The target was a DUF433 domain-containing protein from Pseudomonadota.

Target sequence: MGSQATLRPPGAPLSADPEVMGGRTVFAGTRVPVEVLFENLADGLTVDEIVESYPTLRKEDVLSVLAEASRRLSQRP

Starting antibody Fv, numbered sequentially along each chain: VH: EVQLVESGGGLVQPGRSLKLSCLASGSFFNYRAMKWIRQAPGKGLEWVASITSMGLLQYYADTVKGRFTISRDNARNTLYLQMTSLRSEDTALYYCAAEPSPRTKEKKEFWGPGTVVTVSS VL: EIVLTQSPTTMAASPGEKVTLNCLASSSVHYLTWYQQKSGASPKLWIYGTSKLASGVPNRFSGSGSGTSYSLAISSMEAEDVATYYCLHDEGQVEFTFGAGTKLELK

The two are predicted to dock like this:
Amino acid sequence: MGSQATLRPPGAPLSADPEVMGGRTVFAGTRVPVEVLFENLADGLTVDEIVESYPTLRKEDVLSVLAEASRRLSQRP
Amino acid sequence: EVQLVESGGGLVQPGRSLKLSCLASGSFFNYRAMKWIRQAPGKGLEWVASITSMGLLQYYADTVKGRFTISRDNARNTLYLQMTSLRSEDTALYYCAAEPSPRTKEKKEFWGPGTVVTVSS
Amino acid sequence: EIVLTQSPTTMAASPGEKVTLNCLASSSVHYLTWYQQKSGASPKLWIYGTSKLASGVPNRFSGSGSGTSYSLAISSMEAEDVATYYCLHDEGQVEFTFGAGTKLELK
Repeated sequence: MGSQATLRPPGAPLSADPEVMGGRTVFAGTRVPVEVLFENLADGLTVDEIVESYPTLRKEDVLSVLAEASRRLSQRP
Repeated sequence: EVQLVESGGGLVQPGRSLKLSCLASGSFFNYRAMKWIRQAPGKGLEWVASITSMGLLQYYADTVKGRFTISRDNARNTLYLQMTSLRSEDTALYYCAAEPSPRTKEKKEFWGPGTVVTVSS
Repeated sequence: EIVLTQSPTTMAASPGEKVTLNCLASSSVHYLTWYQQKSGASPKLWIYGTSKLASGVPNRFSGSGSGTSYSLAISSMEAEDVATYYCLHDEGQVEFTFGAGTKLELK
């Protein structure tokens, strides 16, 4: 049985499913809301500390969300 | 180590309000998500509300949503639960609890001894 | 919303017996947490991440399971293990659901 965690394409780190937290945007394959990442970063935790604290998170998904947030915030509204 | 002490419980009539406090001591209050959990006499544990370590996000059980507000003052190491429109089913021992810190090796939650809220006419 | 069903509701065991407490989730979850609560005391984190023992928990305790079916086991019952055990599921560590508990008594 090979690893499947590293095979997800870039750009799919988040999902929203009505059966998961009422349809809130979560990290794909998890029940961790995306805003929890930003709260923990604001509290001073590193990405590695966050991934350790939320065992269903994958580091690549966290990094992808940060890259997307940077892209979005760099754009004019 | 974190020590937690709840206060503010008491006997109140239905429809009234109470504000619970939880004073924390220890080195890492600001690093810990906090929650309120209640236990009715002779019953099991029920999660009530949670707040993130910086206080930016709050979450509520459906049974209290719209009536209870969780908040924290990290400068005073205090967690709060503002309860309004109290009902008899809110009668319980209310615990505050601190999540394990990701900054320590020890995976331990800290719980206070609880404060009793009784809602009856 | 995930509902946790614990069984049995009450169990009695003699010293030295193996004990198994069950927790069934209404749909698949990734891990489960267990709490121990002795009469008159605050709950204590007991098992986290399905199978990891919290600080100070004796090695006679173990946790296992996957998907919807989880258990807490005691390899050899001791008098100090008398307590109510709750399973817990969390949603991203921000929303929480407890099972109703299993009361473990000494036979």

All structures and effects on binding were predicted computationally, and none was measured by experiment.

## Variant 1: heavy M54L + light G92D

Introducing heavy M54L + light G92D was predicted to leave binding intact. In the starting design, which remained the template, heavy Met54 in CDR-H2 packed against target Glu39, Ala42 and Asp43, and its backbone hydrogen-bonded to Glu39. Light Gly92 in CDR-L3 paired with target Arg31, backbone to backbone. The variant could not be placed reliably, so its contacts were unknown.

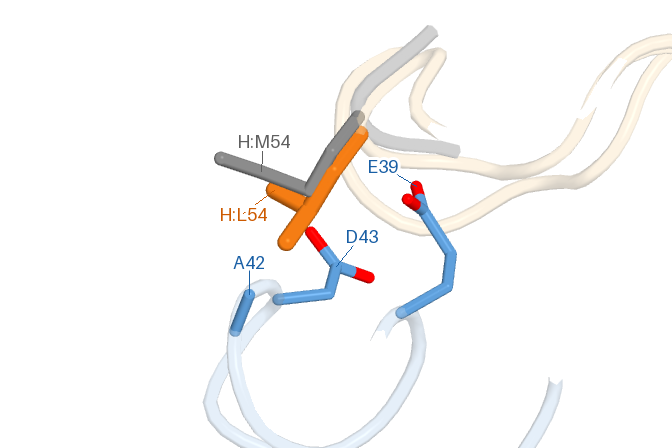
Heavy M54L is overlaid on the template's pose near target Glu39, Ala42 and Asp43, with the old side chain gray, the new one orange and target residues blue. Each close-up shows one of several predicted models, with close polar atoms joined by dashes; a bond that most other predictions lack is treated as absent in the text.

## Variant 2: heavy R103H + light H89Q

According to the prediction, heavy R103H + light H89Q made the binder worse at holding the target. Heavy Arg103 in CDR-H3 had hydrogen-bonded to the backbone of target Asp43 and Gly44, while light His89 only grazed target Arg31. The shorter histidine may not have reached that backbone, but the pose was uncertain and neither change was tested alone. Both were dropped.

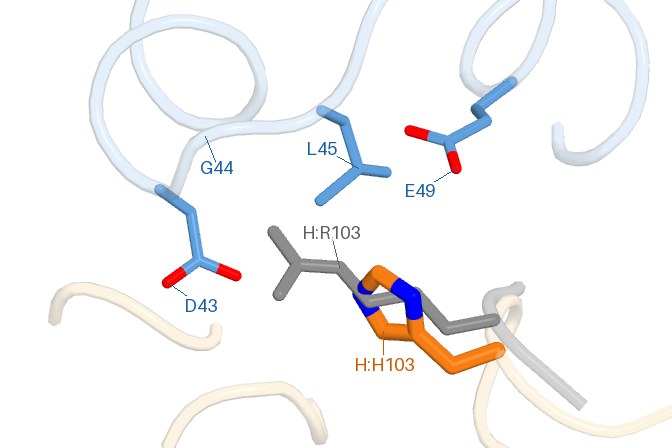
Heavy R103H is overlaid on the template's pose near target Asp43, Gly44 and Leu45.

## Variant 3: heavy L57F + light H30L

For heavy L57F + light H30L, predicted binding moved downward, and the template stood. Heavy Leu57 in CDR-H2 had rested on target Glu35. Light His30 in CDR-L1 had touched target Thr56 and hydrogen-bonded to the Gly29 backbone. Leucine's side chain cannot make that bond, and phenylalanine needs more room. Either could have mattered, though no dependable pose emerged.

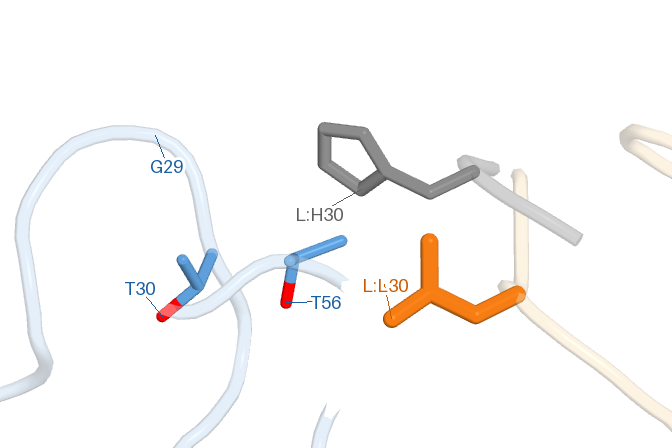
Light H30L is shown with target Gly29, Thr30 and Thr56.

## Variant 4: light G92D

The light G92D variant was modelled as neither stronger nor weaker than the template. Glycine's backbone bond to target Arg31 gave way to an aspartate that packed against target Val32 and Thr56 and hydrogen-bonded to Thr56. Heavy Ser53 and Leu56 gained hydrogen bonds to target Glu39, while heavy Tyr59 left target Arg24 and light Ile2 left Arg31. Gains and losses apparently balanced, and the change was not adopted here.

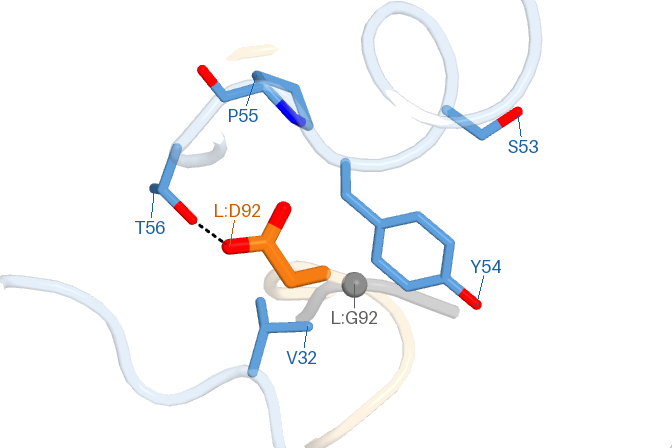
Light G92D is shown near target Val32, Tyr54 and Thr56, with the old binder laid onto the new pose.

## Variant 5: light Q93N

With light Q93N, predicted binding weakened. Light Gln93 in CDR-L3 had packed on target Tyr54 and hydrogen-bonded to the backbone of target Ser53. Asparagine offers the same amide on a chain one carbon shorter, which suggested that reach mattered, although the new pose was unresolved. Glutamine stayed.

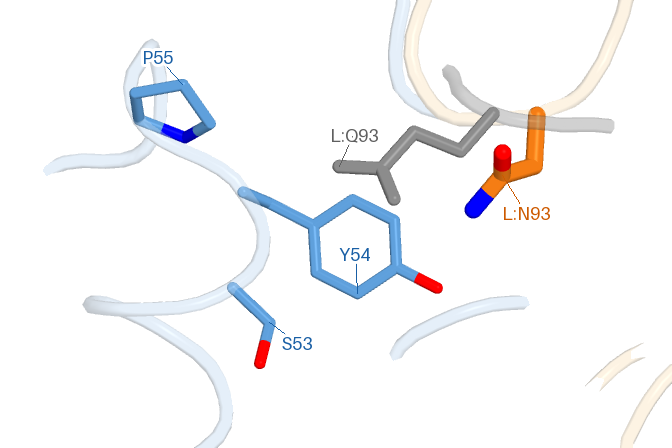
Light Q93N is overlaid on the template's pose near target Ser53, Tyr54 and Pro55.

## Variant 6: heavy Y31F

Introducing heavy Y31F was expected to leave binding intact. Heavy Tyr31 in CDR-H1 only brushed target Asp43, so its hydroxyl probably contributed little. The variant had no trustworthy pose and was set aside.

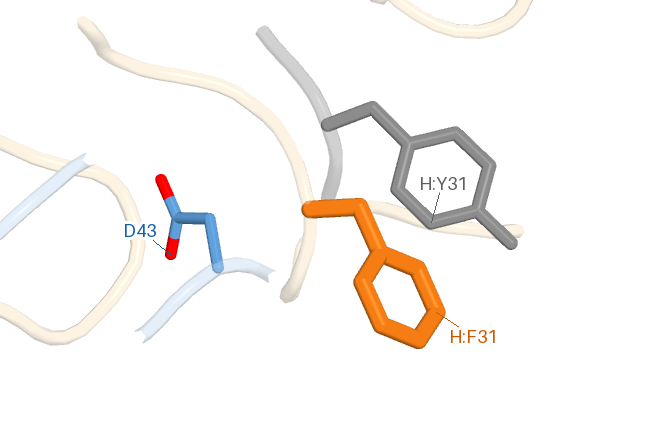
Heavy Y31F is shown with target Asp43.

## Variant 7: heavy L56W + light H30R

In the prediction, heavy L56W + light H30R made the binder no better or worse at holding the target. The larger tryptophan kept leucine's packing on target Glu39 and also reached Phe38. Light Arg30 still touched target Thr56 but lacked histidine's bond to the Gly29 backbone. Elsewhere, light Glu95 gained a salt bridge to target Arg31, and light Val94 lost target Pro33. The exchange seemed even, and neither change was kept.

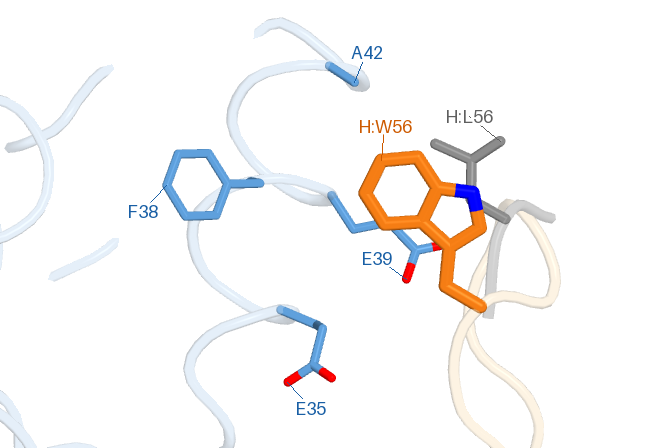
Heavy L56W is shown with target Glu35, Phe38, Glu39 and Ala42.

## Variant 8: light Y31H + light V94F

For light Y31H + light V94F, predicted binding moved in neither direction. Light Val94 had touched target Pro33, and phenylalanine spread across Val32, Pro33 and Val36, a hydrophobic patch suited to its ring. Light His31, however, lost tyrosine's packing on target Pro55 and Thr56. The pose shifted, and one change may have offset the other. The template was retained.

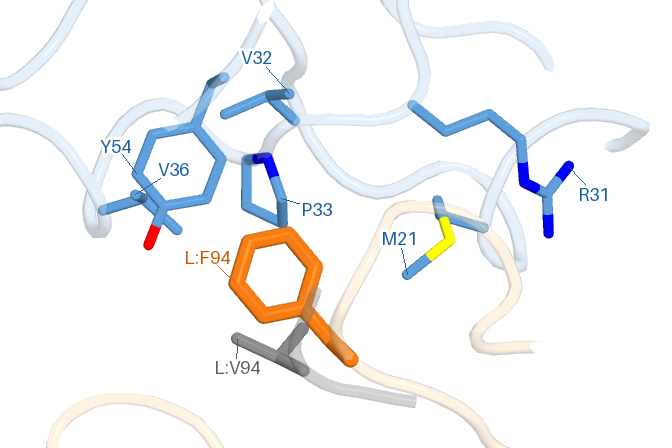
Light V94F is shown with target Val32, Pro33 and Val36.

## Variant 9: heavy R103K

The heavy R103K variant was computed to bind about as well as the template. Lysine preserved the hydrogen bonds to the backbone of target Asp43 and Gly44 and added packing on Leu45, while some light-chain contacts fell away. Either long, positively charged donor seemed to serve. Arginine remained.

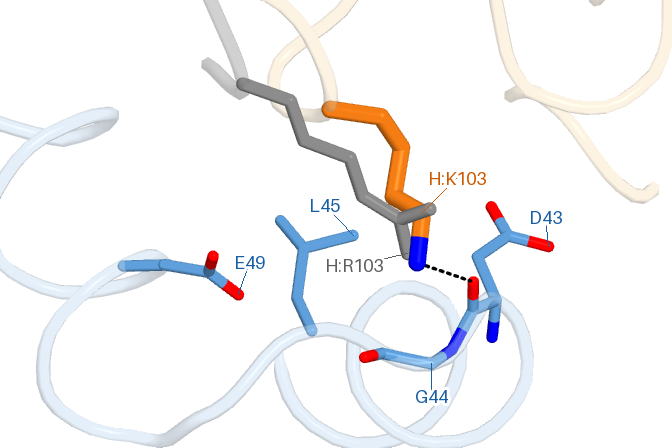
Heavy R103K is shown with target Asp43, Gly44 and Leu45.

## Variant 10: heavy P102V + heavy R103S

With heavy P102V + heavy R103S, predicted binding weakened, and both were discarded. Heavy Pro102 had packed on target Leu45, next to Arg103's bonds to the target backbone. Replacing proline may have loosened CDR-H3, and serine lacks the reach and charge of arginine or lysine. The pairing and an uncertain pose left the cause open.

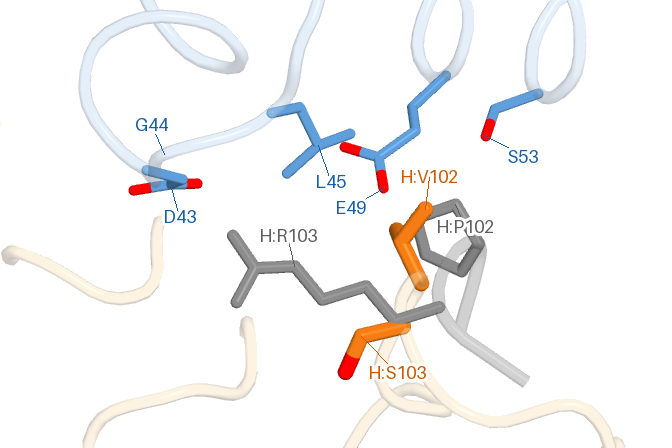
Heavy P102V + heavy R103S is shown near target Asp43, Gly44 and Leu45.

## Variant 11: heavy N30T

Introducing heavy N30T was predicted to leave binding intact. Heavy Asn30 in CDR-H1 had scarcely met target Asp43, and threonine made no lasting contact. Heavy Arg103 lost its bond to target Gly44 without evident cost. The change was not carried forward.

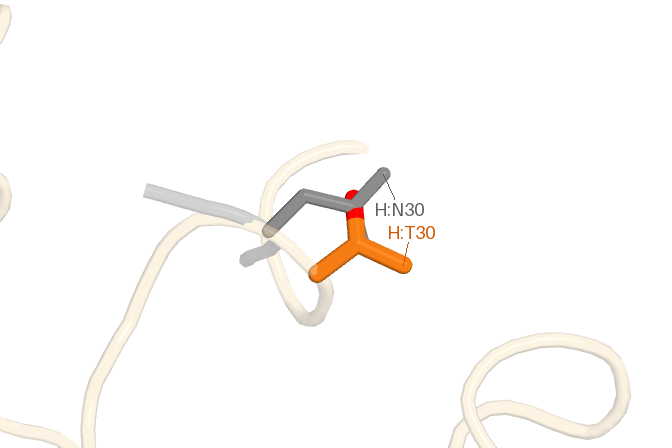
Heavy N30T is shown, with no target residue close enough to draw.

## Variant 12: heavy F28T + light G92D

According to the prediction, heavy F28T + light G92D made the binder better at holding the target, and this became the template. Neither residue at heavy position 28, in CDR-H1, made steady target contact. In a shifted pose, light Asp92 replaced glycine's bond to target Arg31 with packing on Val32, Tyr54 and Thr56. It also hydrogen-bonded to both the backbone and side chain of Thr56, natural donors for a carboxylate. Heavy Ser53 and Leu56 again gained bonds to target Glu39.

Because G92D alone had been neutral, F28T apparently helped indirectly, by itself or through the combination. The contacts did not reveal how.

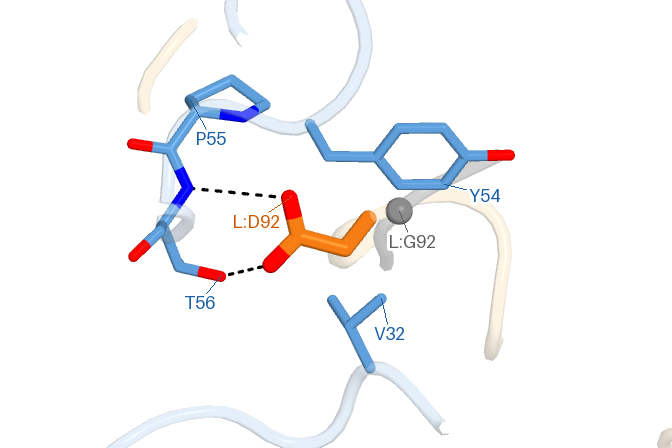
Light G92D is shown near target Val32, Tyr54 and Thr56, with the old binder laid onto the new pose.

## Variant 13: heavy M54L

For heavy M54L, predicted binding moved downward, so methionine stayed. Heavy Met54 packed on target Glu39 and bonded to it through the backbone. Branched leucine may have fitted less well than flexible methionine, but no reliable pose showed this. The same change had been tolerated in variant 1, which lacked F28T, so the penalty seemed to depend on context.

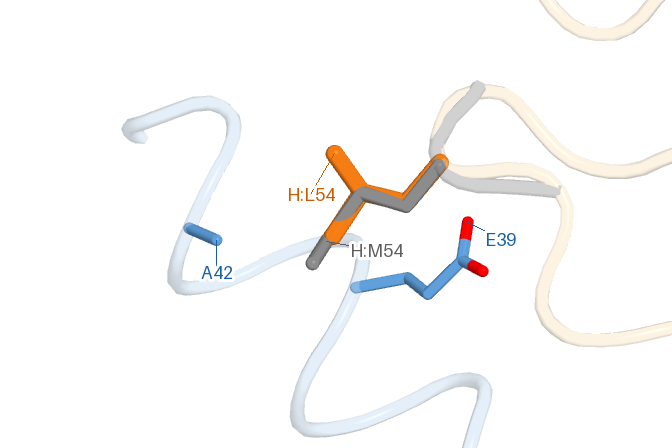
Heavy M54L is shown with target Glu39 and Ala42.

## Variant 14: heavy M54D + heavy L57W

The heavy M54D + heavy L57W variant was modelled as a much weaker binder and was rejected. Aspartate put a negative charge where methionine had lain against target Glu39. Tryptophan added bulk where heavy Leu57 now touched target Pro33, Glu35 and Val36. Repulsion and crowding were both plausible, but could not be separated, and the pose was undetermined.

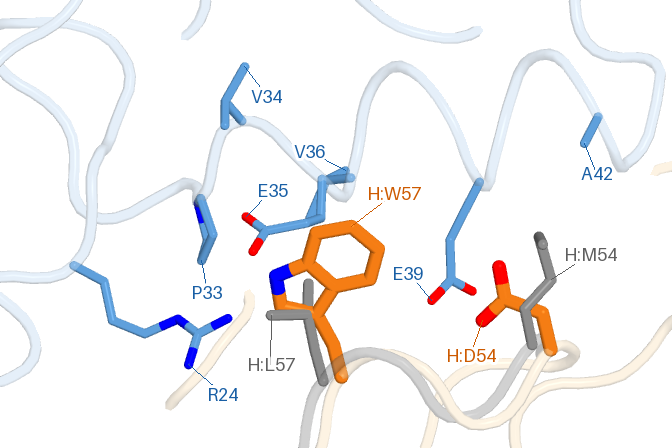
Heavy M54D + heavy L57W is overlaid on the template's pose near target Pro33, Glu35, Val36 and Glu39.

## Variant 15: heavy L57V

With heavy L57V, predicted binding improved greatly, and the variant became the template. Valine kept leucine's contact with target Pro33 but gave up Glu35 and Val36, so added contact did not explain the gain. A smaller side chain may have relieved crowding, consistent with the poor results of the pairs containing phenylalanine or tryptophan here.

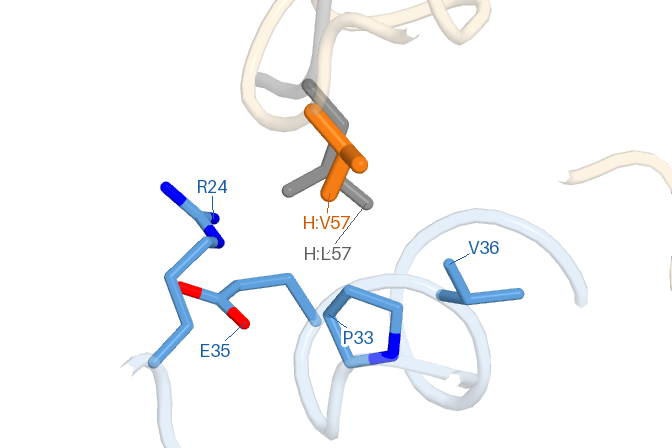
Heavy L57V is shown with target Pro33, Glu35 and Val36.

## Variant 16: heavy Y31H + heavy Y59F

Introducing heavy Y31H + heavy Y59F was predicted to raise binding, and both entered the template. Heavy His31, like tyrosine, only skimmed target Asp43. Heavy Phe59 in CDR-H2 kept tyrosine's packing on target Met21 and added Pro33, while heavy Val57 gained contact with target Glu35. Losing the hydroxyl may have suited the nonpolar Met21 and Pro33 surface, but neither change was isolated.

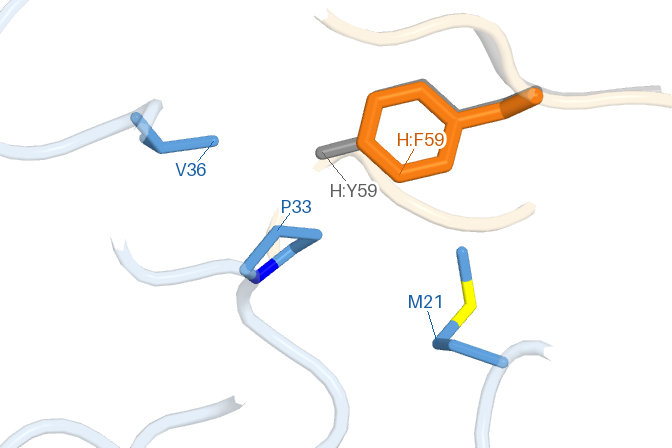
Heavy Y59F is shown with target Met21, Pro33 and Val36.

## Variant 17: heavy V57I + light K52E

In the prediction, heavy V57I + light K52E made the binder far worse at holding the target, and neither was kept. Isoleucine stayed on target Glu35 but traded Pro33 for Val36, and heavy Ser53 lost its hydrogen bonds to target Glu39. Light Lys52 in CDR-L2 had lain just within reach of target Glu52, whereas glutamate made no steady contact. Renewed crowding, charge repulsion or both could have been responsible.

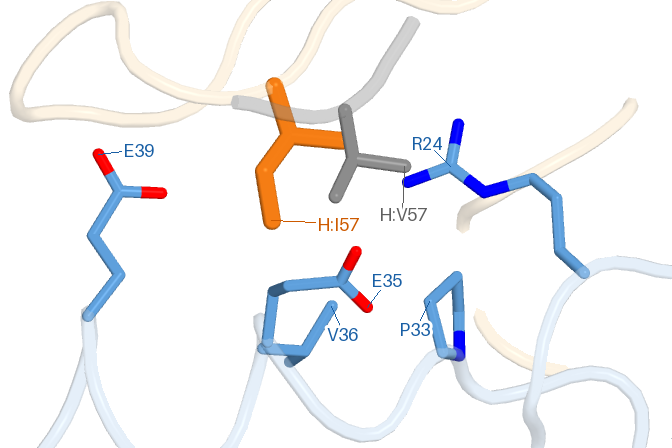
Heavy V57I is shown with target Pro33, Glu35, Val36 and Glu39.

## What the predictions favored

The best design was variant 16, predicted to bind far better than the start, with a confidently modelled interface. It carried heavy F28T + Y31H + L57V + Y59F and light G92D.

Final sequence: VH: EVQLVESGGGLVQPGRSLKLSCLASGSTFNHRAMKWIRQAPGKGLEWVASITSMGLVQFYADTVKGRFTISRDNARNTLYLQMTSLRSEDTALYYCAAEPSPRTKEKKEFWGPGTVVTVSS VL: EIVLTQSPTTMAASPGEKVTLNCLASSSVHYLTWYQQKSGASPKLWIYGTSKLASGVPNRFSGSGSGTSYSLAISSMEAEDVATYYCLHDEDQVEFTFGAGTKLELK

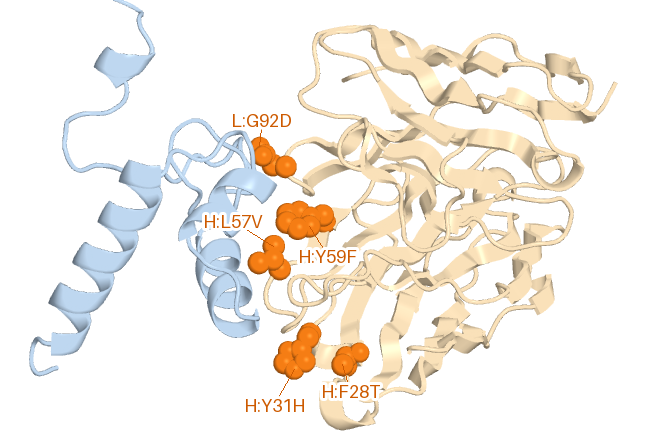
The final complex is shown with the target pale blue, the binder pale orange and the changed side chains as orange spheres.

The predictions favored a CDR-H2 anchored on target Glu39, through the hydroxyls of heavy Thr52 and Ser53 and the backbone of heavy Ser53, Met54 and Leu56. Beside it, target Pro33 and Met21 suited nonpolar partners: a small valine at heavy 57, the clearest single gain, and a phenylalanine at heavy 59, which arrived with heavy His31.

On the light chain, the favored CDR-L3 had aspartate at 92 bonding to target Thr56, advantageous only alongside heavy Thr28. A full-length glutamine at light 93 reached the target Ser53 backbone, and light Glu95 paired with target Arg31. Light His30 and Tyr31 covered target Pro55, while heavy Pro102 covered target Leu45. Arginine and lysine fared alike at heavy 103, although its bonds were absent from the final interface.

The predictions argued against shortening light Gln93 or replacing heavy Met54 in the improved template. Less firmly, since the evidence came largely from paired changes, they disfavored side chains larger than valine at heavy 57, shorter ones at heavy 103, and negative charges facing target Glu39 or Glu52.